User: How does an antibody hold a site where a positively charged loop adjoins a greasy stretch of helix? The target is KhpA, an RNA-binding protein from Clostridia, and the binder is an Fv.

Target sequence: MEQLLLDIAKALVDYPDQVSVSSRMSEDGGMMVLELSVAPEDMGKVIGRNGKIARALRSVIKAASIHNSLRCTLEII

Starting binder: VH: EVQLVESGGGLVQPGGSLRLSCAASGFTDDFDNAHWVRQAPGKGLEWVAGIDVDEDETYYADSVKGRFTISADTSKNTAYLQMNSLRAEDTAVYYCARHGENLPGQFAYWGQGTLVTVSS VL: DIQMTQSPSSLSASVGDRVTITCRASQDIHHWFAWYQQKPGKAPKLLISWATVLQSGVPSRFSGSGSGTDFTLTISSLQPEDFATYYCQQVRRLPTTFGQGTKVEIK

Structure prediction before any mutation:
Amino acid sequence: MEQLLLDIAKALVDYPDQVSVSSRMSEDGGMMVLELSVAPEDMGKVIGRNGKIARALRSVIKAASIHNSLRCTLEII
Amino acid sequence: EVQLVESGGGLVQPGGSLRLSCAASGFTDDFDNAHWVRQAPGKGLEWVAGIDVDEDETYYADSVKGRFTISADTSKNTAYLQMNSLRAEDTAVYYCARHGENLPGQFAYWGQGTLVTVSS
Amino acid sequence: DIQMTQSPSSLSASVGDRVTITCRASQDIHHWFAWYQQKPGKAPKLLISWATVLQSGVPSRFSGSGSGTDFTLTISSLQPEDFATYYCQQVRRLPTTFGQGTKVEIK
Repeated sequence: MEQLLLDIAKALVDYPDQVSVSSRMSEDGGMMVLELSVAPEDMGKVIGRNGKIARALRSVIKAASIHNSLRCTLEII
Repeated sequence: EVQLVESGGGLVQPGGSLRLSCAASGFTDDFDNAHWVRQAPGKGLEWVAGIDVDEDETYYADSVKGRFTISADTSKNTAYLQMNSLRAEDTAVYYCARHGENLPGQFAYWGQGTLVTVSS
Repeated sequence: DIQMTQSPSSLSASVGDRVTITCRASQDIHHWFAWYQQKPGKAPKLLISWATVLQSGVPSRFSGSGSGTDFTLTISSLQPEDFATYYCQQVRRLPTTFGQGTKVEIK
């Protein structure tokens, strides 16, 4: 999941060398949280107009993890 | 040029109602969001309500929830704020705002404001 | 709710001075942060998005820095048109919240 998100985000941004993805568990342990970091200048490129790209990214992550024992979500930081 | 124009402000007694309008013009993008931000005289900014037209979702500050209703008519590029059960502390200039392209929650576009005075 | 605390509440400065305004969030908001300028009788104007990205048409003497909980707006050489009230805003969580404002006055 991390590598897939990393590859997609690098393709969307102007500063791909500043893209990083990390993961953590939610406080209750029931959800894996993927944290996407991009350059501030690229925030708009991963969020998109009215959040449409961010929602698409969340849908891709959800689809890629549909059979996992843990649910995944995305935070853009 | 892009423009937001508020209307509908005025003097109203406590417990009364007003309906504010925000007409958008000059935008090339769809009318997919609108927000209301108020400023009491001599005070700071307070976000009041927002609408995401694409997701059909409305959001409210706790101070107005249950009393105010935001809506939009996309055929007219206009947002509305229905204000019921008005209180003295609702006295403020009410700005219509829209977030910038790719700037969720960050308001690049503002109207001139319309004054609402709630006075007994 | 996320509280935004600006410092100072007001300051007096002369044309040409370097001015620094700070804002602290009560929890981590990463870069989900903006700065606004408001002149009397006018609507706020967005100056800086994503904590550090200067908006089109805003003079280069304005800059933003910080991430997480501590943010700074700097005016490198204050001009007469910069006397205004400045507001910070967090946009990570609804309700979006603003700092109480910093009034920059002529000395």

Expert: It has to supply two kinds of chemistry. Acidic heavy-chain (HC) residues face the target's R49, N50, K52 and R55, while light-chain (LC) tryptophans cover M43 and I47. All structures and binding effects here are predicted, not measured. Numbering runs sequentially along each chain, and residues without HC or LC belong to the target. Each mutant is compared with the parent, the best design so far.

User: HC E101 has no steady contact, and LC H30 rests on I77. Would HC E101D with LC H30Y be a stronger or weaker candidate?

Expert: Stronger, the prediction suggests, so this becomes the parent. HC D101 grazes R49, LC Y30 stays on I77, and LC R92 gains a hydrogen bond to the I76 backbone. LC H31 and LC W50 add packing on M43 and P40, respectively. The light chain may sit more snugly, though neither swap can be credited alone.

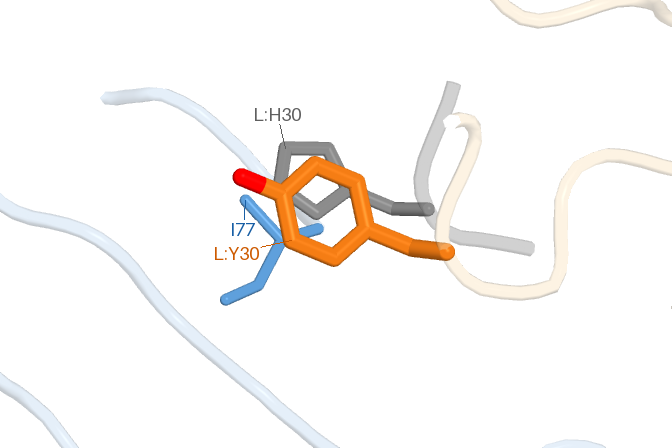
LC H30Y beside I77, with the old side chain gray, the new one orange and target residues blue. The close-ups each come from a single predicted structure, whose polar contacts are dashed; the discussion ignores those that don't recur across predictions.

User: LC V53 lies against P40 and E41. Would LC V53L strengthen the grip?

Expert: No, predicted binding stays roughly where it is, and the parent stands. Leucine touches the same pair, while LC W50 loses P40. The extra carbon seems to add nothing useful.

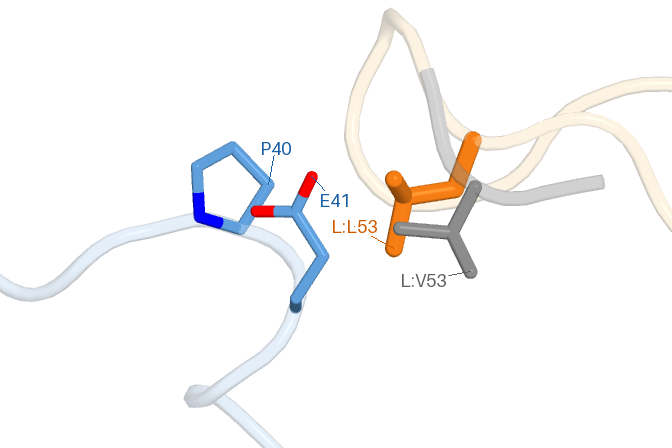
LC V53L beside P40 and E41.

User: HC N102 packs against G44 and G48 and hydrogen-bonds to the R49 backbone; LC Y30 sits on I77. What impact do HC N102Y and LC Y30R have?

Expert: Predicted binding strength falls sharply, so neither is kept. HC Y102 lies on G44, G48 and R49 without the hydrogen bond. LC R30 keeps I77 and forms a salt bridge with E75, but LC R92 loses its bond to I76, and LC H31 and LC W50 leave P40. The new charge pair may not repay those losses.

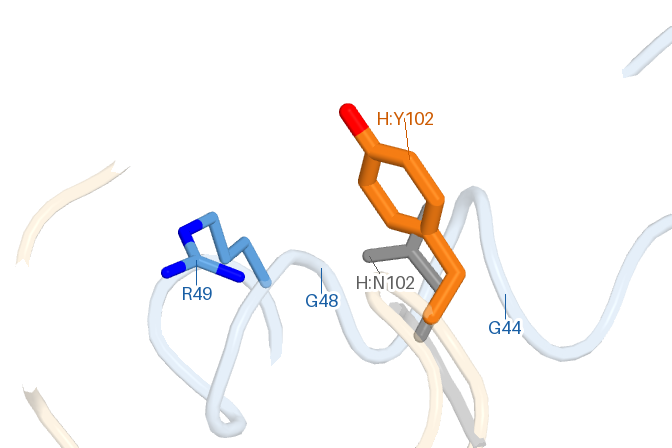
HC N102Y beside G44, G48 and R49.

User: LC V53 touches P40 and E41, while LC R92 pairs with E75 and bonds to the I76 backbone. How do LC V53N and LC R92F affect complex formation?

Expert: It is predicted to be disfavoured, and the parent stays. LC N53 hydrogen-bonds to the P40 backbone, but LC W50 loses P40, and LC F92 only brushes E75 and I76. Phenylalanine cannot replace arginine's polar bonds, a plausible but unisolated cause.

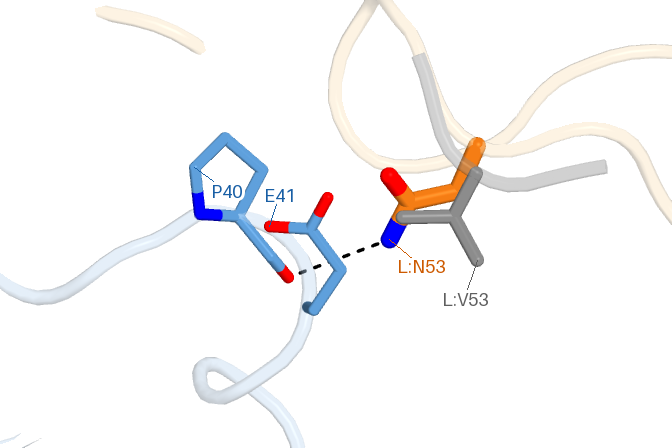
LC V53N beside P40 and E41.

User: HC N102 still meets G44, G48 and R49, and LC T52 scarcely reaches P40. Verdict on HC N102Y with LC T52V?

Expert: Beneficial, as modelled, and both carry forward. The tyrosine again covers those three residues, and LC V52 packs on P40, although HC D30 loses its bond to R49 and LC H31 leaves M43. Valine replaces a hydroxyl with a methyl, which should suit proline's nonpolar ring. LC Y30R now looks the likelier cause of the earlier drop, unless the valine is compensating for the tyrosine.

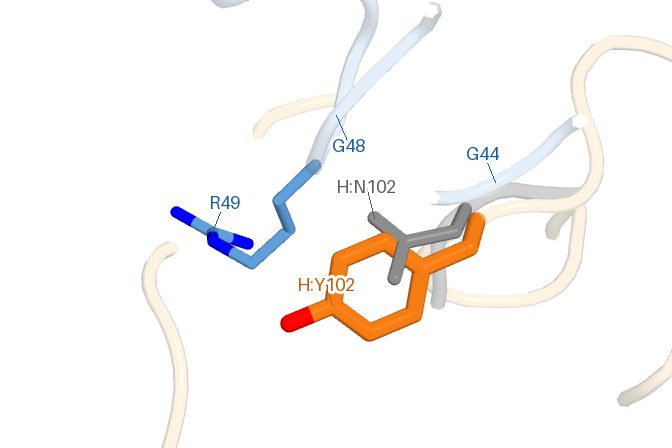
HC N102Y beside G44, G48 and R49.

User: HC P104 touches only I47. Would HC P104Y make a stronger or weaker candidate?

Expert: A stronger one, by prediction, and it is the new parent. Tyrosine spans I47, N50 and G51. Nearby, HC D30 regains its bond to R49, HC D32 adds a backbone hydrogen bond with N50, and HC D52 pairs with R55. Glycine has no side chain, so a broad ring can probably lie close to the loop and steady it.

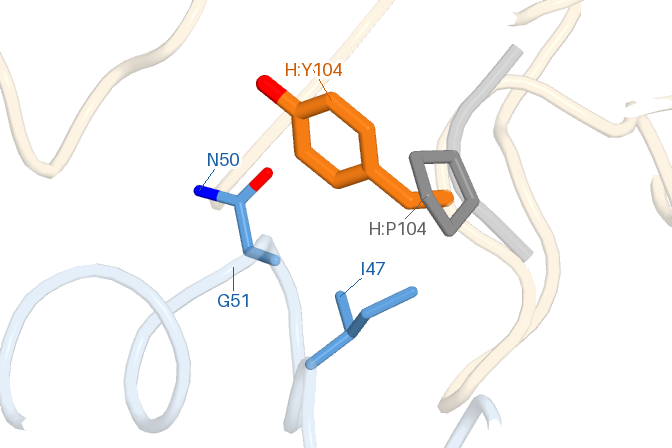
HC P104Y beside I47, N50 and G51.

User: LC H31 rests on P40. Would LC H31Y tighten the hold?

Expert: No, computed binding is about the same, so the parent is unchanged. Tyrosine also rests on P40, and either ring apparently serves.

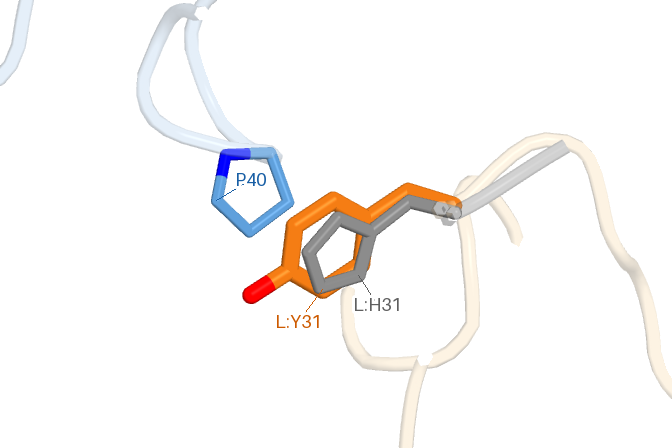
LC H31Y beside P40.

User: HC E55 packs and pairs with R55, and HC Y104 covers I47, N50 and G51. What do HC E55D and HC Y104L do to binding strength?

Expert: It is predicted to drop a long way, and both are discarded. HC D55 keeps the salt bridge but not the packing, and HC L104 misses G51. LC Y30 gains E75, but LC H31 loses P40 and LC W32 loses packing on M43 and I76. The shorter side chains may loosen the whole fit, with their shares unresolved.

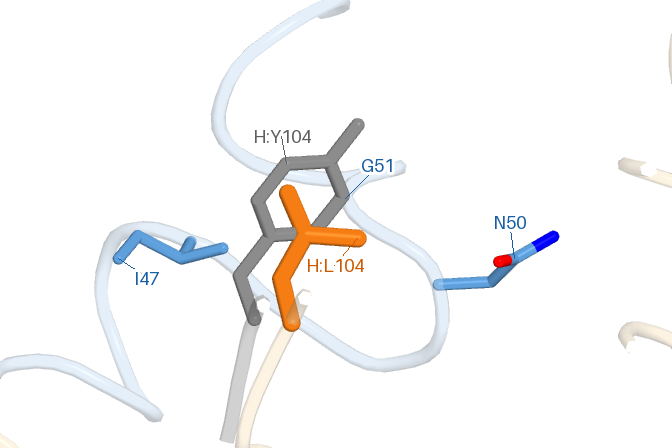
HC Y104L beside I47, N50 and G51.

User: HC D101 now forms a salt bridge with R49, HC Y102 covers G44, G48 and R49, and LC Y30 touches I77. How does the complex fare with HC D101E, HC Y102D and LC Y30H?

Expert: Its formation is predicted to be essentially unaffected, so the parent remains. HC E101 merely packs on R49, HC D102 keeps only G44, and LC H30 holds I77. The contacts don't explain why these losses cost so little.

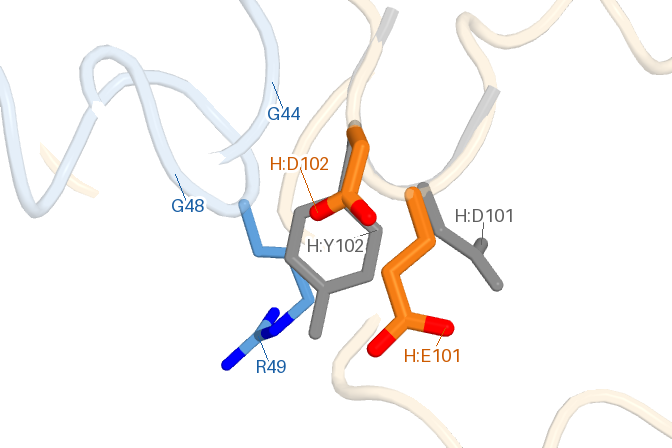
HC Y102D and HC D101E beside G44, G48 and R49.

User: HC D29 packs and pairs with R49, LC Y30 meets I77, and LC W50 spans P40, M43 and I47. Verdict on HC D29E, LC Y30I and LC W50V?

Expert: Severely detrimental in the prediction, and none is kept. No reliable bound arrangement emerges, so there are no new contacts to read. Valine is much too small to replace tryptophan's surface, which makes it a suspect, but three things change together.

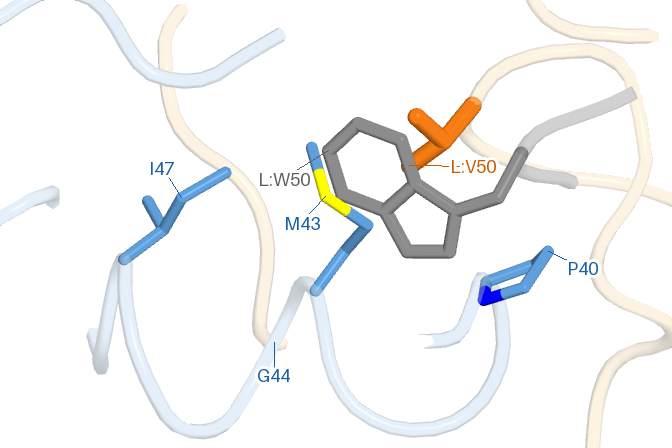
LC W50V with P40, M43, G44 and I47.

User: HC D32 pairs with R49 and contacts N50, while HC Y102 lies on G44, G48 and R49. Would HC D32E with HC Y102Q be stronger or weaker?

Expert: Neither; it is modelled as about equivalent, and the parent stays. The longer HC E32 pairs with both R49 and K52, and HC Q102 keeps both glycines. However, HC D30 and HC D101 lose their bonds to R49, so gains and losses may cancel.

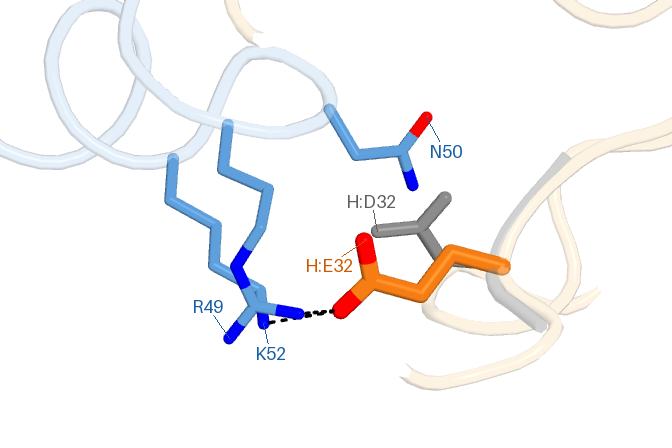
HC D32E beside R49, N50 and K52.

User: Starting from HC Y102 on G44, G48 and R49, and LC W50 on P40, M43 and I47, would HC Y102V with LC W50Q strengthen the grip?

Expert: No, the predicted grip is far weaker, and the parent stands. Again the complex cannot be placed with confidence. Both mutants with this problem lack LC W50, while HC position 102 accepts varied residues. That implicates the tryptophan, though it is never changed alone.

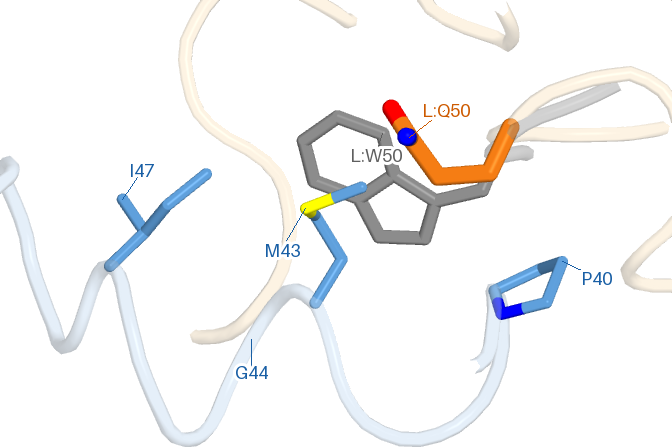
LC W50Q with P40, M43, G44 and I47.

User: HC D29 pairs with R49, HC D30 has a backbone hydrogen bond with it, and LC Y30 touches I77. What is the impact of HC D29N, HC D30S and LC Y30W?

Expert: Computed binding strength decreases, so these are dropped. HC N29 and HC S30 still touch R49, but without a salt bridge. LC W30 covers E75 and I77, and LC H31 bonds to the I77 backbone, yet LC R92 and LC R93 lose E75, and LC R92 its bond to I76. Removing two acids near the basic loop, or crowding the arginines, could be responsible.

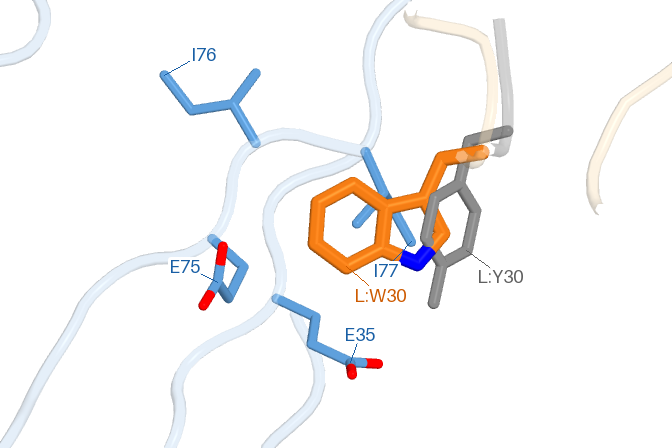
LC Y30W with E35, E75, I76 and I77.

User: HC E55 packs and pairs with R55, HC L103 has no steady contact, and LC H31 touches P40. What do HC E55V, HC L103N and LC H31Y mean for complex formation?

Expert: It is predicted to be favoured, making this the parent. HC V55 packs on R55, HC N103 still has no steady partner, and LC Y31 keeps P40. HC Y102 loses G48 and R49, and LC R93 loses E75, so the contacts don't explain the gain. LC H31Y is neutral alone, which points toward the HC swaps or the combination. The salt bridge from HC position 55 seems dispensable, perhaps because HC D52 and HC D54 also pair with R55.

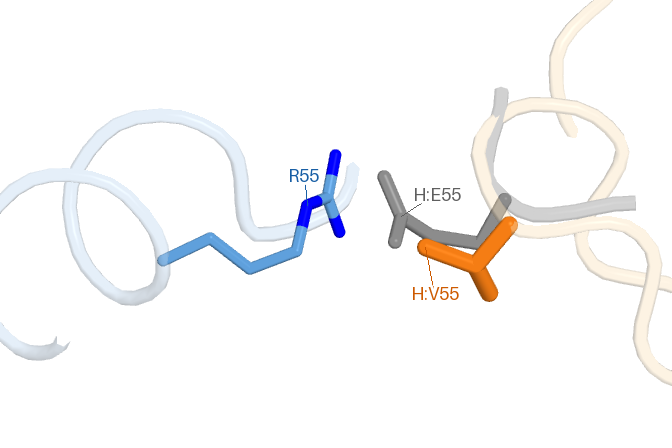
HC E55V beside R55.

User: HC Y104 lies across I47, N50 and G51. Verdict on HC Y104S?

Expert: Predicted to be highly detrimental, so tyrosine stays. Serine hardly reaches I47, and HC H99 loses its packing on N50. A hydroxyl without the ring apparently leaves this surface uncovered.

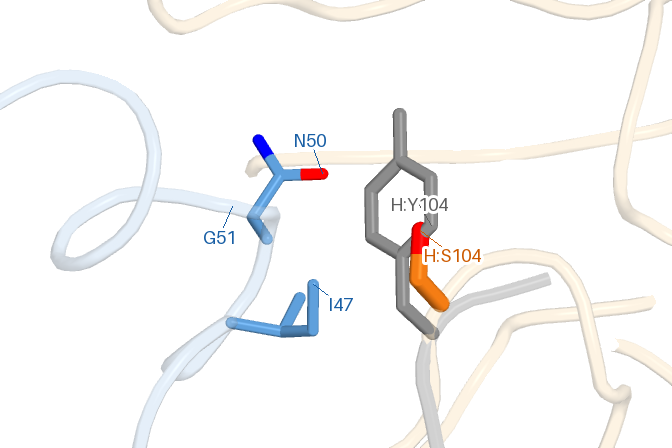
HC Y104S beside I47, N50 and G51.

User: Which design is best overall?

Expert: The current parent, with a confidently modelled interface and far better predicted binding than the start. It carries HC E55V, E101D, N102Y, L103N and P104Y, plus LC H30Y, H31Y and T52V.

Final binder: VH: EVQLVESGGGLVQPGGSLRLSCAASGFTDDFDNAHWVRQAPGKGLEWVAGIDVDVDETYYADSVKGRFTISADTSKNTAYLQMNSLRAEDTAVYYCARHGDYNYGQFAYWGQGTLVTVSS VL: DIQMTQSPSSLSASVGDRVTITCRASQDIYYWFAWYQQKPGKAPKLLISWAVVLQSGVPSRFSGSGSGTDFTLTISSLQPEDFATYYCQQVRRLPTTFGQGTKVEIK

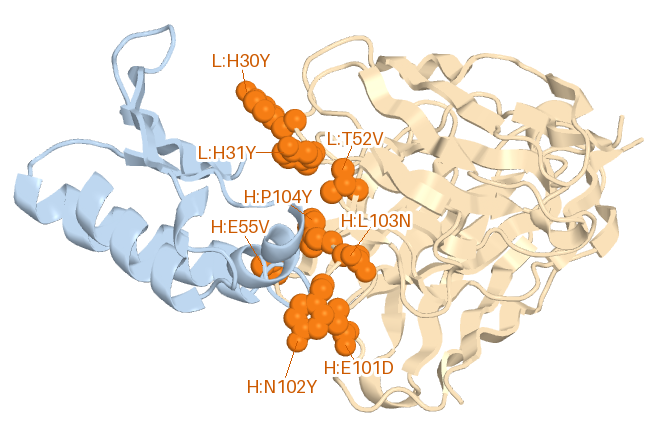
The final complex, with the target pale blue, the binder pale orange and side chains that differ from the start as orange spheres.

User: What does this target want from a binder?

Expert: The predictions favor broad aromatic surfaces surrounded by matching charges. The clearest case is tyrosine at HC 104, over I47, N50 and G51. Less directly, they support LC W50 on P40, M43 and I47, alongside LC W32, which is never varied. They favor acids at HC 29, 32, 52 and 54 facing the basic patch, and LC R92 holding E75 and I76, though none is tested alone.

HC 102 tolerates several side chains, HC 55 can be nonpolar, and LC 31 and 53 accept conservative swaps. The predictions argue against shrinking HC Y104 or LC W50, and more tentatively against arginine or tryptophan at LC 30, where a new contact with E75 coincides with lost bonds from LC R92.